The target is tRNA(Ser,Leu) C12 N-acetylase TAN1 from Xanthobacter.

Target sequence, possibly a single domain: MSSREPAAHRDGSSPVRPHHSSYRLAVAAEPATNLLLRLLEPFVIHDVLPGRIDCRTDADTLTVTIEFAAEEAVAVRLGQRLGVMVGVRRVDLATAEETAQMRAA

Starting nanobody, numbered sequentially along its chain: QVQLQESGGGLVQAGGSLRLSCAASGQTSSLKSVGWFRQAPGKEREFVALIILGSDSTYYADSVQGRFTISRDNAETTVYLQMNSLKPEDTAVYYCAAALRLRAFTRNGYPYWGQGTQVTVSS

This is the structural model for those sequences.
Amino acid sequence: MSSREPAAHRDGSSPVRPHHSSYRLAVAAEPATNLLLRLLEPFVIHDVLPGRIDCRTDADTLTVTIEFAAEEAVAVRLGQRLGVMVGVRRVDLATAEETAQMRAA
Amino acid sequence: QVQLQESGGGLVQAGGSLRLSCAASGQTSSLKSVGWFRQAPGKEREFVALIILGSDSTYYADSVQGRFTISRDNAETTVYLQMNSLKPEDTAVYYCAAALRLRAFTRNGYPYWGQGTQVTVSS
Repeated sequence: MSSREPAAHRDGSSPVRPHHSSYRLAVAAEPATNLLLRLLEPFVIHDVLPGRIDCRTDADTLTVTIEFAAEEAVAVRLGQRLGVMVGVRRVDLATAEETAQMRAA
Repeated sequence: QVQLQESGGGLVQAGGSLRLSCAASGQTSSLKSVGWFRQAPGKEREFVALIILGSDSTYYADSVQGRFTISRDNAETTVYLQMNSLKPEDTAVYYCAAALRLRAFTRNGYPYWGQGTQVTVSS
């Protein structure tokens, strides 16, 4: 029996596993040499492999954007963990869809 | 311009409850979320809870999870923080804040602030 929707209609909504969504964490922090490493520690703890990391240092600010897939509860936990780190000034969490809508506006 | 006014603070014994209110006025249509922060003497202002105004999704700091509840009424002019099972370490000035982003977990993500309300929990 092979009457599945493999080629024409891929929705990926199999009921077996929780659905992951794509998230973006935006971080502004003190420009310390160990800070990027410290930001990644919670990702290891929660077994989340970032798909993209962008890092930029301006004058007195380290700006890091981390894109990853996770369940919502895990993504929120990551954002909260980063938000309480010494040297972290700002942490915002958005989905990929929310980020795309902000750029289109 | 958005104005926020907190109320409901006070003195309470450990194990007790308080309910804080945050009234928002002015140009509130652009707001995406409302949060509560607190600042104990000598400490940094820290995130407590937030609610997304469209979906009513809520998020809490670990230290208050299960004890505090953020909500809003159907009129959408007031956001509440119900604080149960209060501990002496919850003693702080509590601030209401409003943001133009959905999930801001730090004070710098919030452009609008109230003046704060004192909560004191005695042992």

All structures and outcomes here are model predictions, and none has been tested in the lab.

The first step is p.Leu102Phe, in the nanobody's CDR3 loop, where leucine rests against the target's Glu98. Is this variant a stronger or weaker binder than the starting design?

Prediction: Much stronger. Phenylalanine keeps that contact and also reaches the target's Met102, probably because its broad ring covers more of this helical surface. The variant becomes the working design.

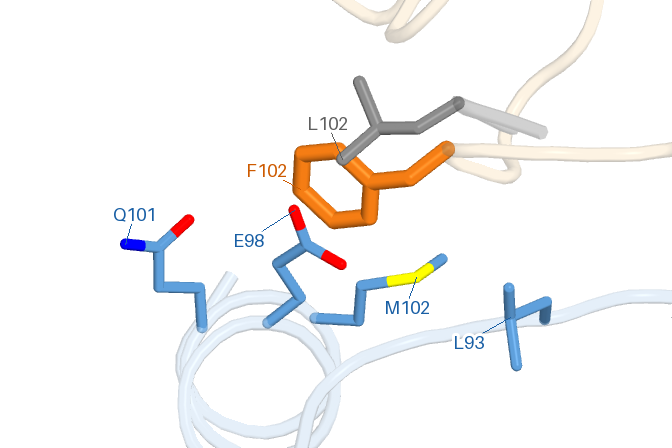
The p.Leu102Phe edit near the target's Glu98 and Met102, with the old side chain in gray, the new one in orange and target residues in blue. Dashes in these pictures mark polar contacts in a single prediction; the description keeps to bonds found in a majority of the models.

Next, p.Phe102Pro replaces the ring lying against the target's Glu98 and Met102. Is the variant better, worse or the same for binding?

Prediction: Worse. Proline touches both residues and adds the target's Ala94, but its small ring likely covers less surface, and it restricts the backbone. Phenylalanine stays.

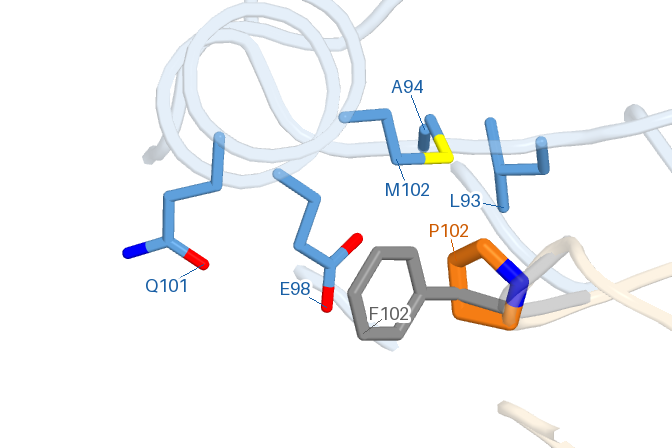
The p.Phe102Pro edit beside the target's Ala94, Glu98 and Met102.

Imagine a binder that differs from the working design only by p.Ala104Gly, at a CDR3 alanine that just grazes the target's Val91 and Asp92. How would its affinity compare?

Prediction: Far lower. Glycine grazes the same residues, but contacts shift elsewhere: the binder's Phe102 leaves the target's Glu98, and the binder's Thr106 loses a backbone hydrogen bond to the target's Arg89. New contacts outside CDR3 apparently cannot compensate. Glycine may loosen the loop in this setting, and alanine is kept.

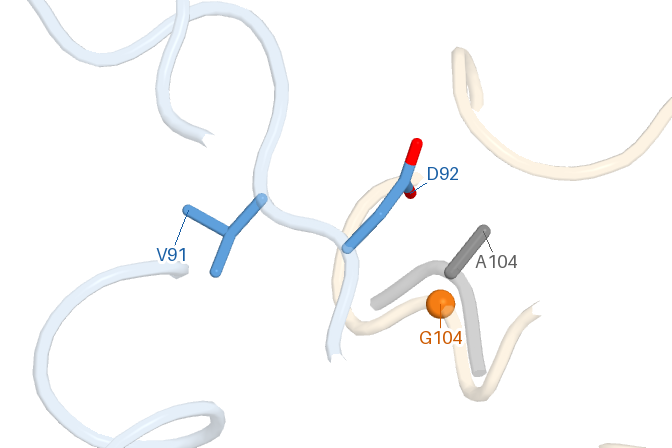
The p.Ala104Gly edit next to the target's Val91 and Asp92.

In CDR3, Arg101 touches the target's Met102 and sits near its similarly charged Arg90, while Gly109 skims the target's Arg90 and Asp92. Does p.Arg101Ser + p.Gly109Ser compromise recognition?

Prediction: No, recognition is about unchanged. Both serines hydrogen-bond to the target's Asp92 and the charge clash disappears, though losing the arginine's packing may offset that. The pair is not adopted.

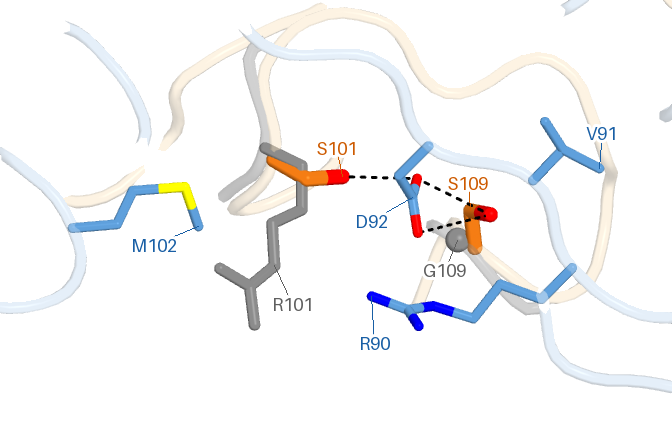
The p.Arg101Ser + p.Gly109Ser edits around the target's Arg90, Asp92 and Met102.

Would p.Phe102Thr, replacing the ring that meets the target's Glu98 and Met102, make binding weaker or stronger?

Prediction: Weaker, most likely. Threonine hydrogen-bonds to the target's Glu98 but gives up the packing against both residues. This patch seems to value broad coverage over a small polar partner, so phenylalanine remains.

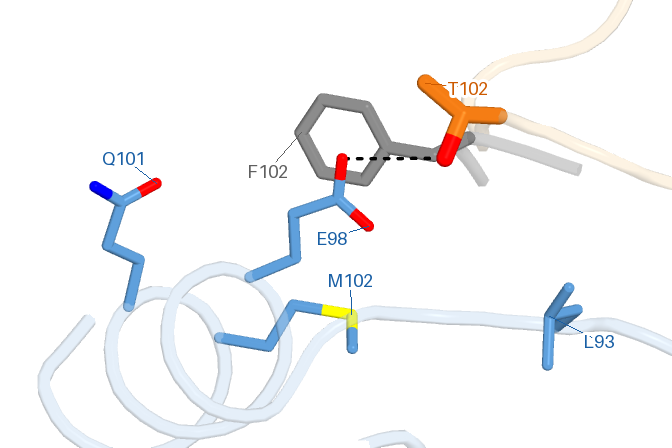
The p.Phe102Thr edit facing the target's Glu98 and Met102.

The step p.Phe102Tyr + p.Arg103Lys changes that ring and its CDR3 neighbor. Arg103 forms a salt bridge with the target's Glu98, lies against its Leu93, and hydrogen-bonds to the Leu93 backbone through both main chain and side chain. Is this a stronger or weaker binder?

Prediction: Weaker. Tyrosine preserves the packing and adds a hydrogen bond to the target's Gln101. Lysine keeps the salt bridge but loses the side-chain bond to Leu93. That loss is a plausible cause, although the two edits cannot be separated. Both are dropped.

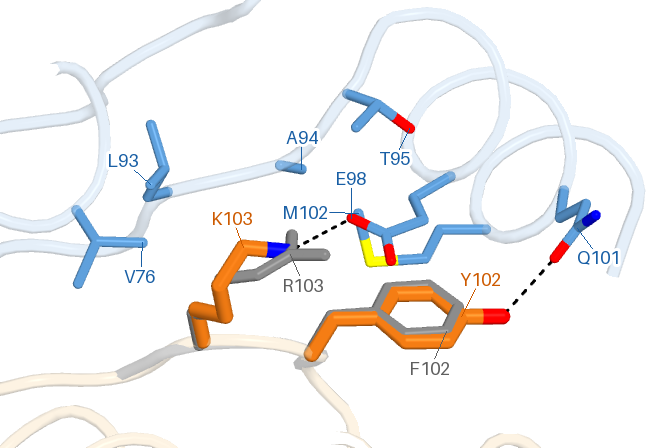
The p.Phe102Tyr + p.Arg103Lys edits near the target's Leu93, Glu98, Gln101 and Met102.

Phe105 in CDR3 nestles among the target's Val76, Gly79, Gln80 and Leu93, and its backbone bonds to that of the target's Val91. Is p.Phe105Ile better, worse or the same for binding?

Prediction: Much worse. Isoleucine keeps the backbone bond and trades contact with Val76 for Val91, while the binder's Tyr60 loses its hydrogen bond to the target's Gln80. A short, branched side chain probably fills this space between helix and strand less well than a flat ring. The edit is discarded.

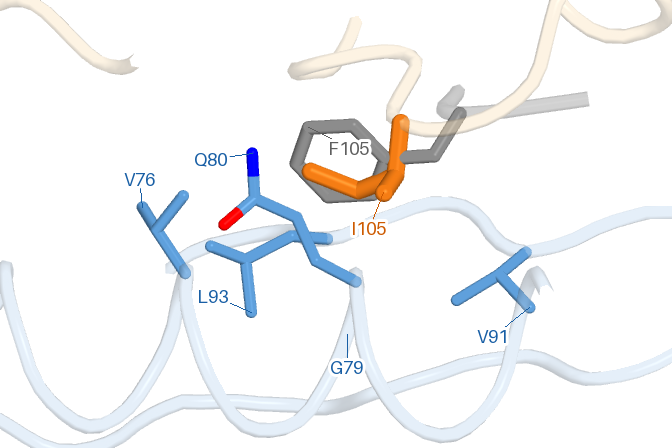
The p.Phe105Ile edit among the target's Val76, Gly79, Gln80, Val91 and Leu93.

Now picture p.Asp56Gly + p.Arg101Ser. Asp56 in CDR2 has no lasting target contact, and Arg101 lies by the target's Met102 and Arg90. How would affinity compare with the working design?

Prediction: Higher. Ser101 hydrogen-bonds to the target's Asp92 and removes a positive charge from beside Arg90, which may help. Gly56 makes no steady contact, but it could act indirectly, and the earlier pairing with Ser101 brought no gain. Neither edit can take sole credit, and both enter the working design.

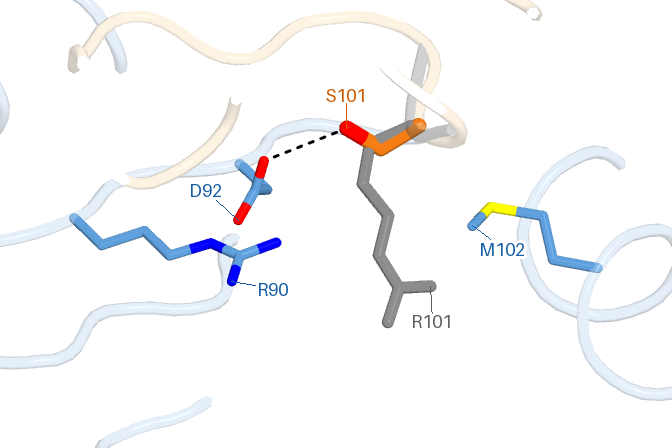
The p.Arg101Ser edit near the target's Arg90, Asp92 and Met102.

In this updated design, Phe105 still contacts the target's Val76, Gly79, Gln80 and Leu93. Does p.Phe105Ile compromise recognition here?

Prediction: Yes, severely. Isoleucine touches only the strand residues Val91 and Leu93, leaving the target's helix altogether, and the binder's Arg103 loses its side-chain bond to Leu93. The ring appears necessary to span both surfaces, and it stays.

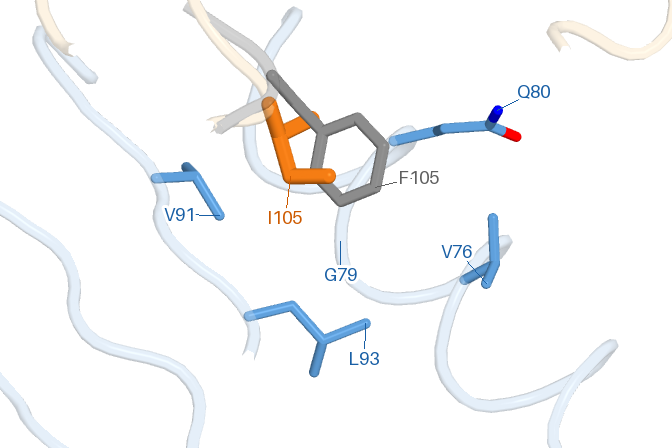
The p.Phe105Ile edit in the updated design, with the target's Val76, Gln80, Val91 and Leu93.

The binder's Ala104 lightly brushes the target's Val91 and Asp92, as Gly109 does the target's Arg90 and Asp92. Would p.Ala104Gly + p.Gly109Ser bind more weakly or more strongly?

Prediction: More strongly, most likely. Ser109 hydrogen-bonds to the target's Asp92 and Val91 backbone, while the binder's Ser101 releases Asp92 and its Thr106 releases the target's Arg89 backbone. Gly104 still makes only glancing contact.

Each edit has appeared before without a gain, so context matters. Perhaps serine anchors the loop while glycine lets it adjust. Both join the working design.

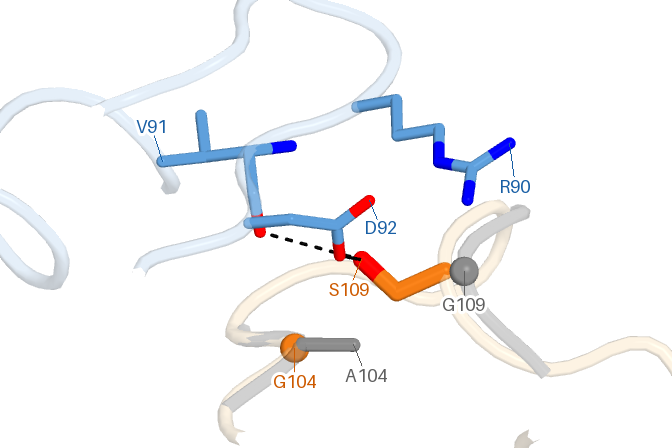
The p.Ala104Gly + p.Gly109Ser edits along the target's Arg90, Val91 and Asp92.

Tyr59 in CDR2 hydrogen-bonds to the target's Glu72 and lies against Glu72 and Val76, while Leu100 in CDR3 hardly reaches the target's Met102. Is p.Tyr59Arg + p.Leu100Val a stronger or weaker binder?

Prediction: Weaker. Arginine retains the packing and makes a salt bridge to Glu72, and valine stays on the margins, so the contacts do not explain the decline. Neither edit is kept.

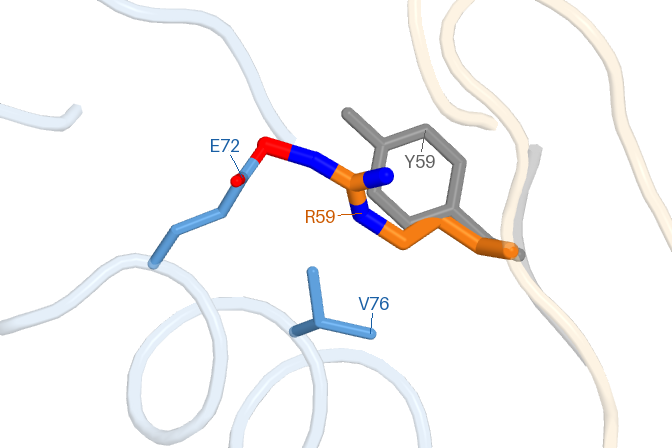
The p.Tyr59Arg edit beside the target's Glu72 and Val76.

The binder's Arg103 links the target's Leu93 backbone with its Glu98. For binding, is p.Arg103Gln better, worse or the same?

Prediction: Much worse. Glutamine keeps the main-chain bond and packing at Leu93, but loses both the salt bridge and the side-chain hydrogen bond. Together with the lysine variant, this suggests that arginine's charged, forked tip suits the site by serving two partners at once. Arginine stays.

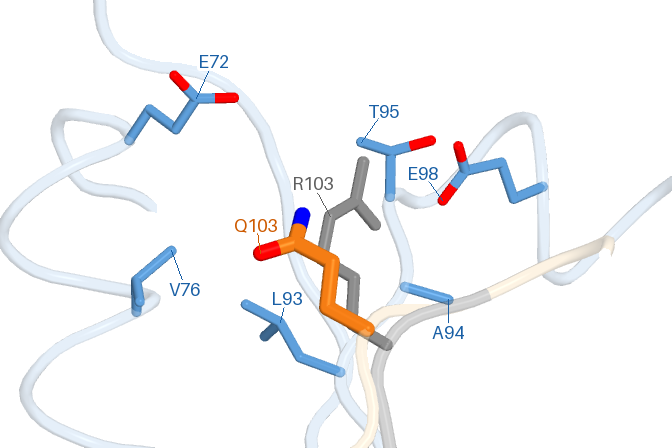
The p.Arg103Gln edit near the target's Leu93 and Glu98.

Consider p.Gly104Leu + p.Asn108Trp, both in CDR3. Gly104 skims the target's Val91 and Asp92, and Asn108 hydrogen-bonds to the target's Arg89 backbone. How would affinity compare?

Prediction: Far lower. Leucine presses against Asp92 and tryptophan against Arg89, but the bond from position 108 is gone, as are both hydrogen bonds from the binder's Ser109. Bulk at either position may push the loop away from the strand. The pair is set aside.

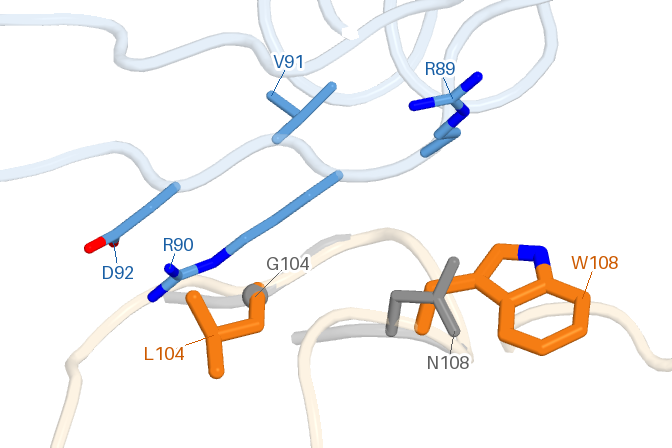
The p.Gly104Leu + p.Asn108Trp edits against the target's Arg89, Val91 and Asp92.

Does p.Phe105Tyr + p.Asn108Asp compromise recognition, given that Phe105 sits between the target's helix and strand and Asn108 bonds to the target's Arg89 backbone?

Prediction: No, recognition is essentially unaffected. Tyrosine loses the target's Val76 but still contacts its Gly79, Gln80 and Leu93, suggesting that the aromatic ring matters more than that one contact. Aspartate lies against the target's Arg90, and the binder's Thr106 takes over bonding to the Arg89 backbone. The working design is unchanged.

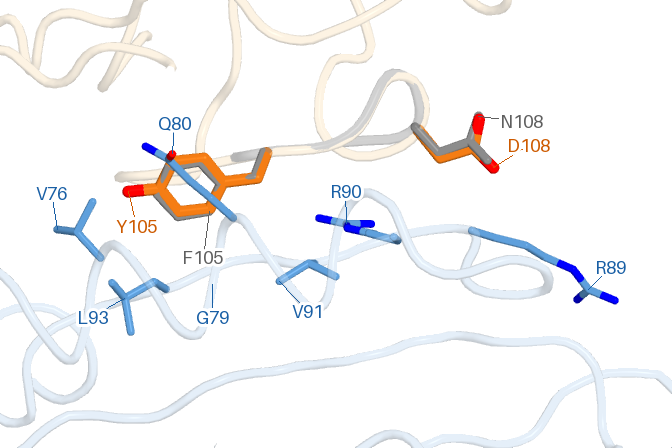
The p.Phe105Tyr + p.Asn108Asp edits with the target's Val76, Gln80, Arg89, Arg90 and Leu93.

The binder's Asn108 and Ser109 together hydrogen-bond to the target's Asp92 and the backbone of its Arg89 and Val91. Would p.Asn108Tyr + p.Ser109Leu bind more weakly or more strongly?

Prediction: Much more weakly, in all likelihood. Tyrosine lies against Arg89 and leucine against Arg90, Val91 and Asp92, but those hydrogen bonds all vanish. Packing seems a poor substitute along this polar strand edge, and the edits are rejected.

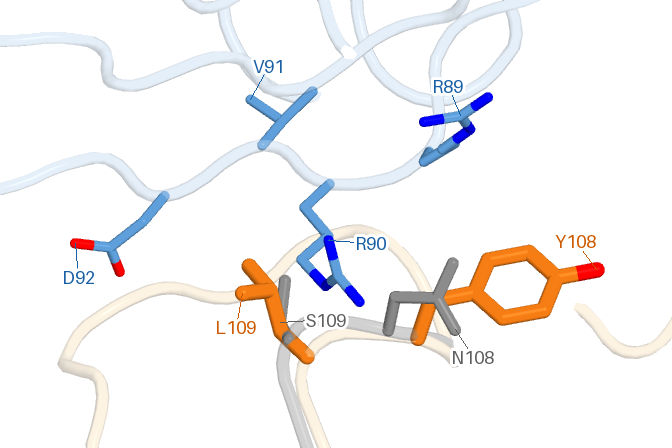
The p.Asn108Tyr + p.Ser109Leu edits along the target's Arg89 to Asp92.

With p.Ser109Gln, a longer polar side chain replaces the serine bonded to the target's Val91 backbone and Asp92. Is this variant stronger or weaker than the working design?

Prediction: Much weaker. Glutamine keeps the Val91 bond but merely rests against Asp92. The binder's Phe105 also loses its backbone bond to Val91 and its contact with the target's Leu93. The extra length probably displaces the loop, so serine stays.

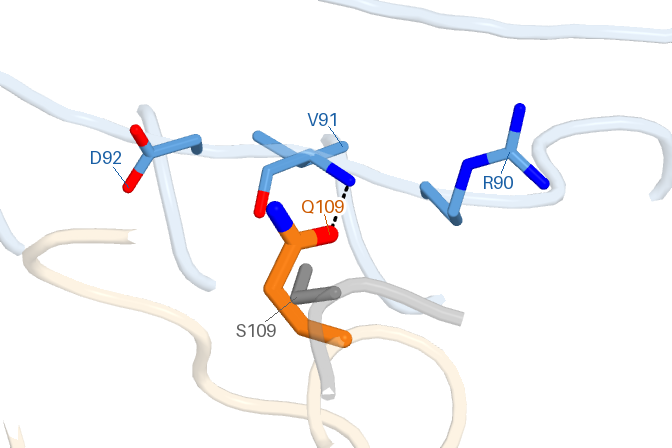
The p.Ser109Gln edit next to the target's Arg90, Val91 and Asp92.

The best design overall carries p.Asp56Gly + p.Arg101Ser + p.Leu102Phe + p.Ala104Gly + p.Gly109Ser. It is predicted to bind far better than the start, with a confidently modelled interface.

Its sequence: QVQLQESGGGLVQAGGSLRLSCAASGQTSSLKSVGWFRQAPGKEREFVALIILGSGSTYYADSVQGRFTISRDNAETTVYLQMNSLKPEDTAVYYCAAALSFRGFTRNSYPYWGQGTQVTVSS

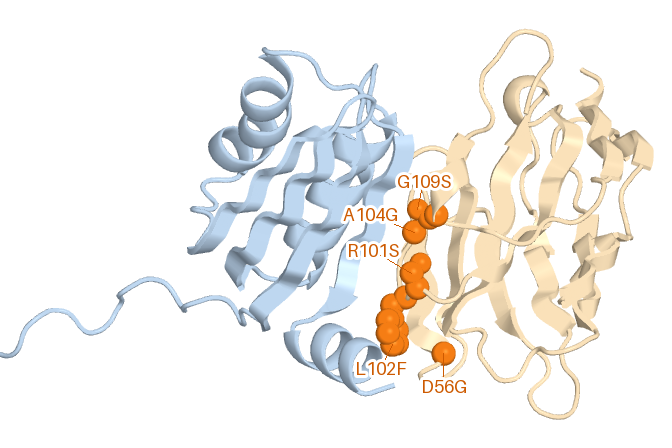
The whole final complex, with the target in pale blue, the binder in pale orange and side chains that differ from the start as orange spheres.

For this target, the predictions favor a CDR3 that follows the strand from Arg89 to Leu93 and reaches the helices on either side. The binder does best with phenylalanine at 102 against the target's Glu98 and Met102, arginine at 103 joining the target's Leu93 and Glu98, and an aromatic ring at 105 between the target's Gln80 and Leu93.

Along the strand, the predictions favor compact hydrogen-bonding residues, namely the binder's Thr106, Asn108 and Ser109. Outside CDR3, the binder's Tyr59 and the backbone of its Tyr60 hold the target's Glu72 and Gln80. The binder's Gly56 with Ser101, and Gly104 with Ser109, are supported only as pairs.

The changes to avoid are smaller side chains at binder positions 102 and 105, replacement of Arg103, a longer side chain at 109 and, on the evidence of paired edits, bulk at 104 or 108.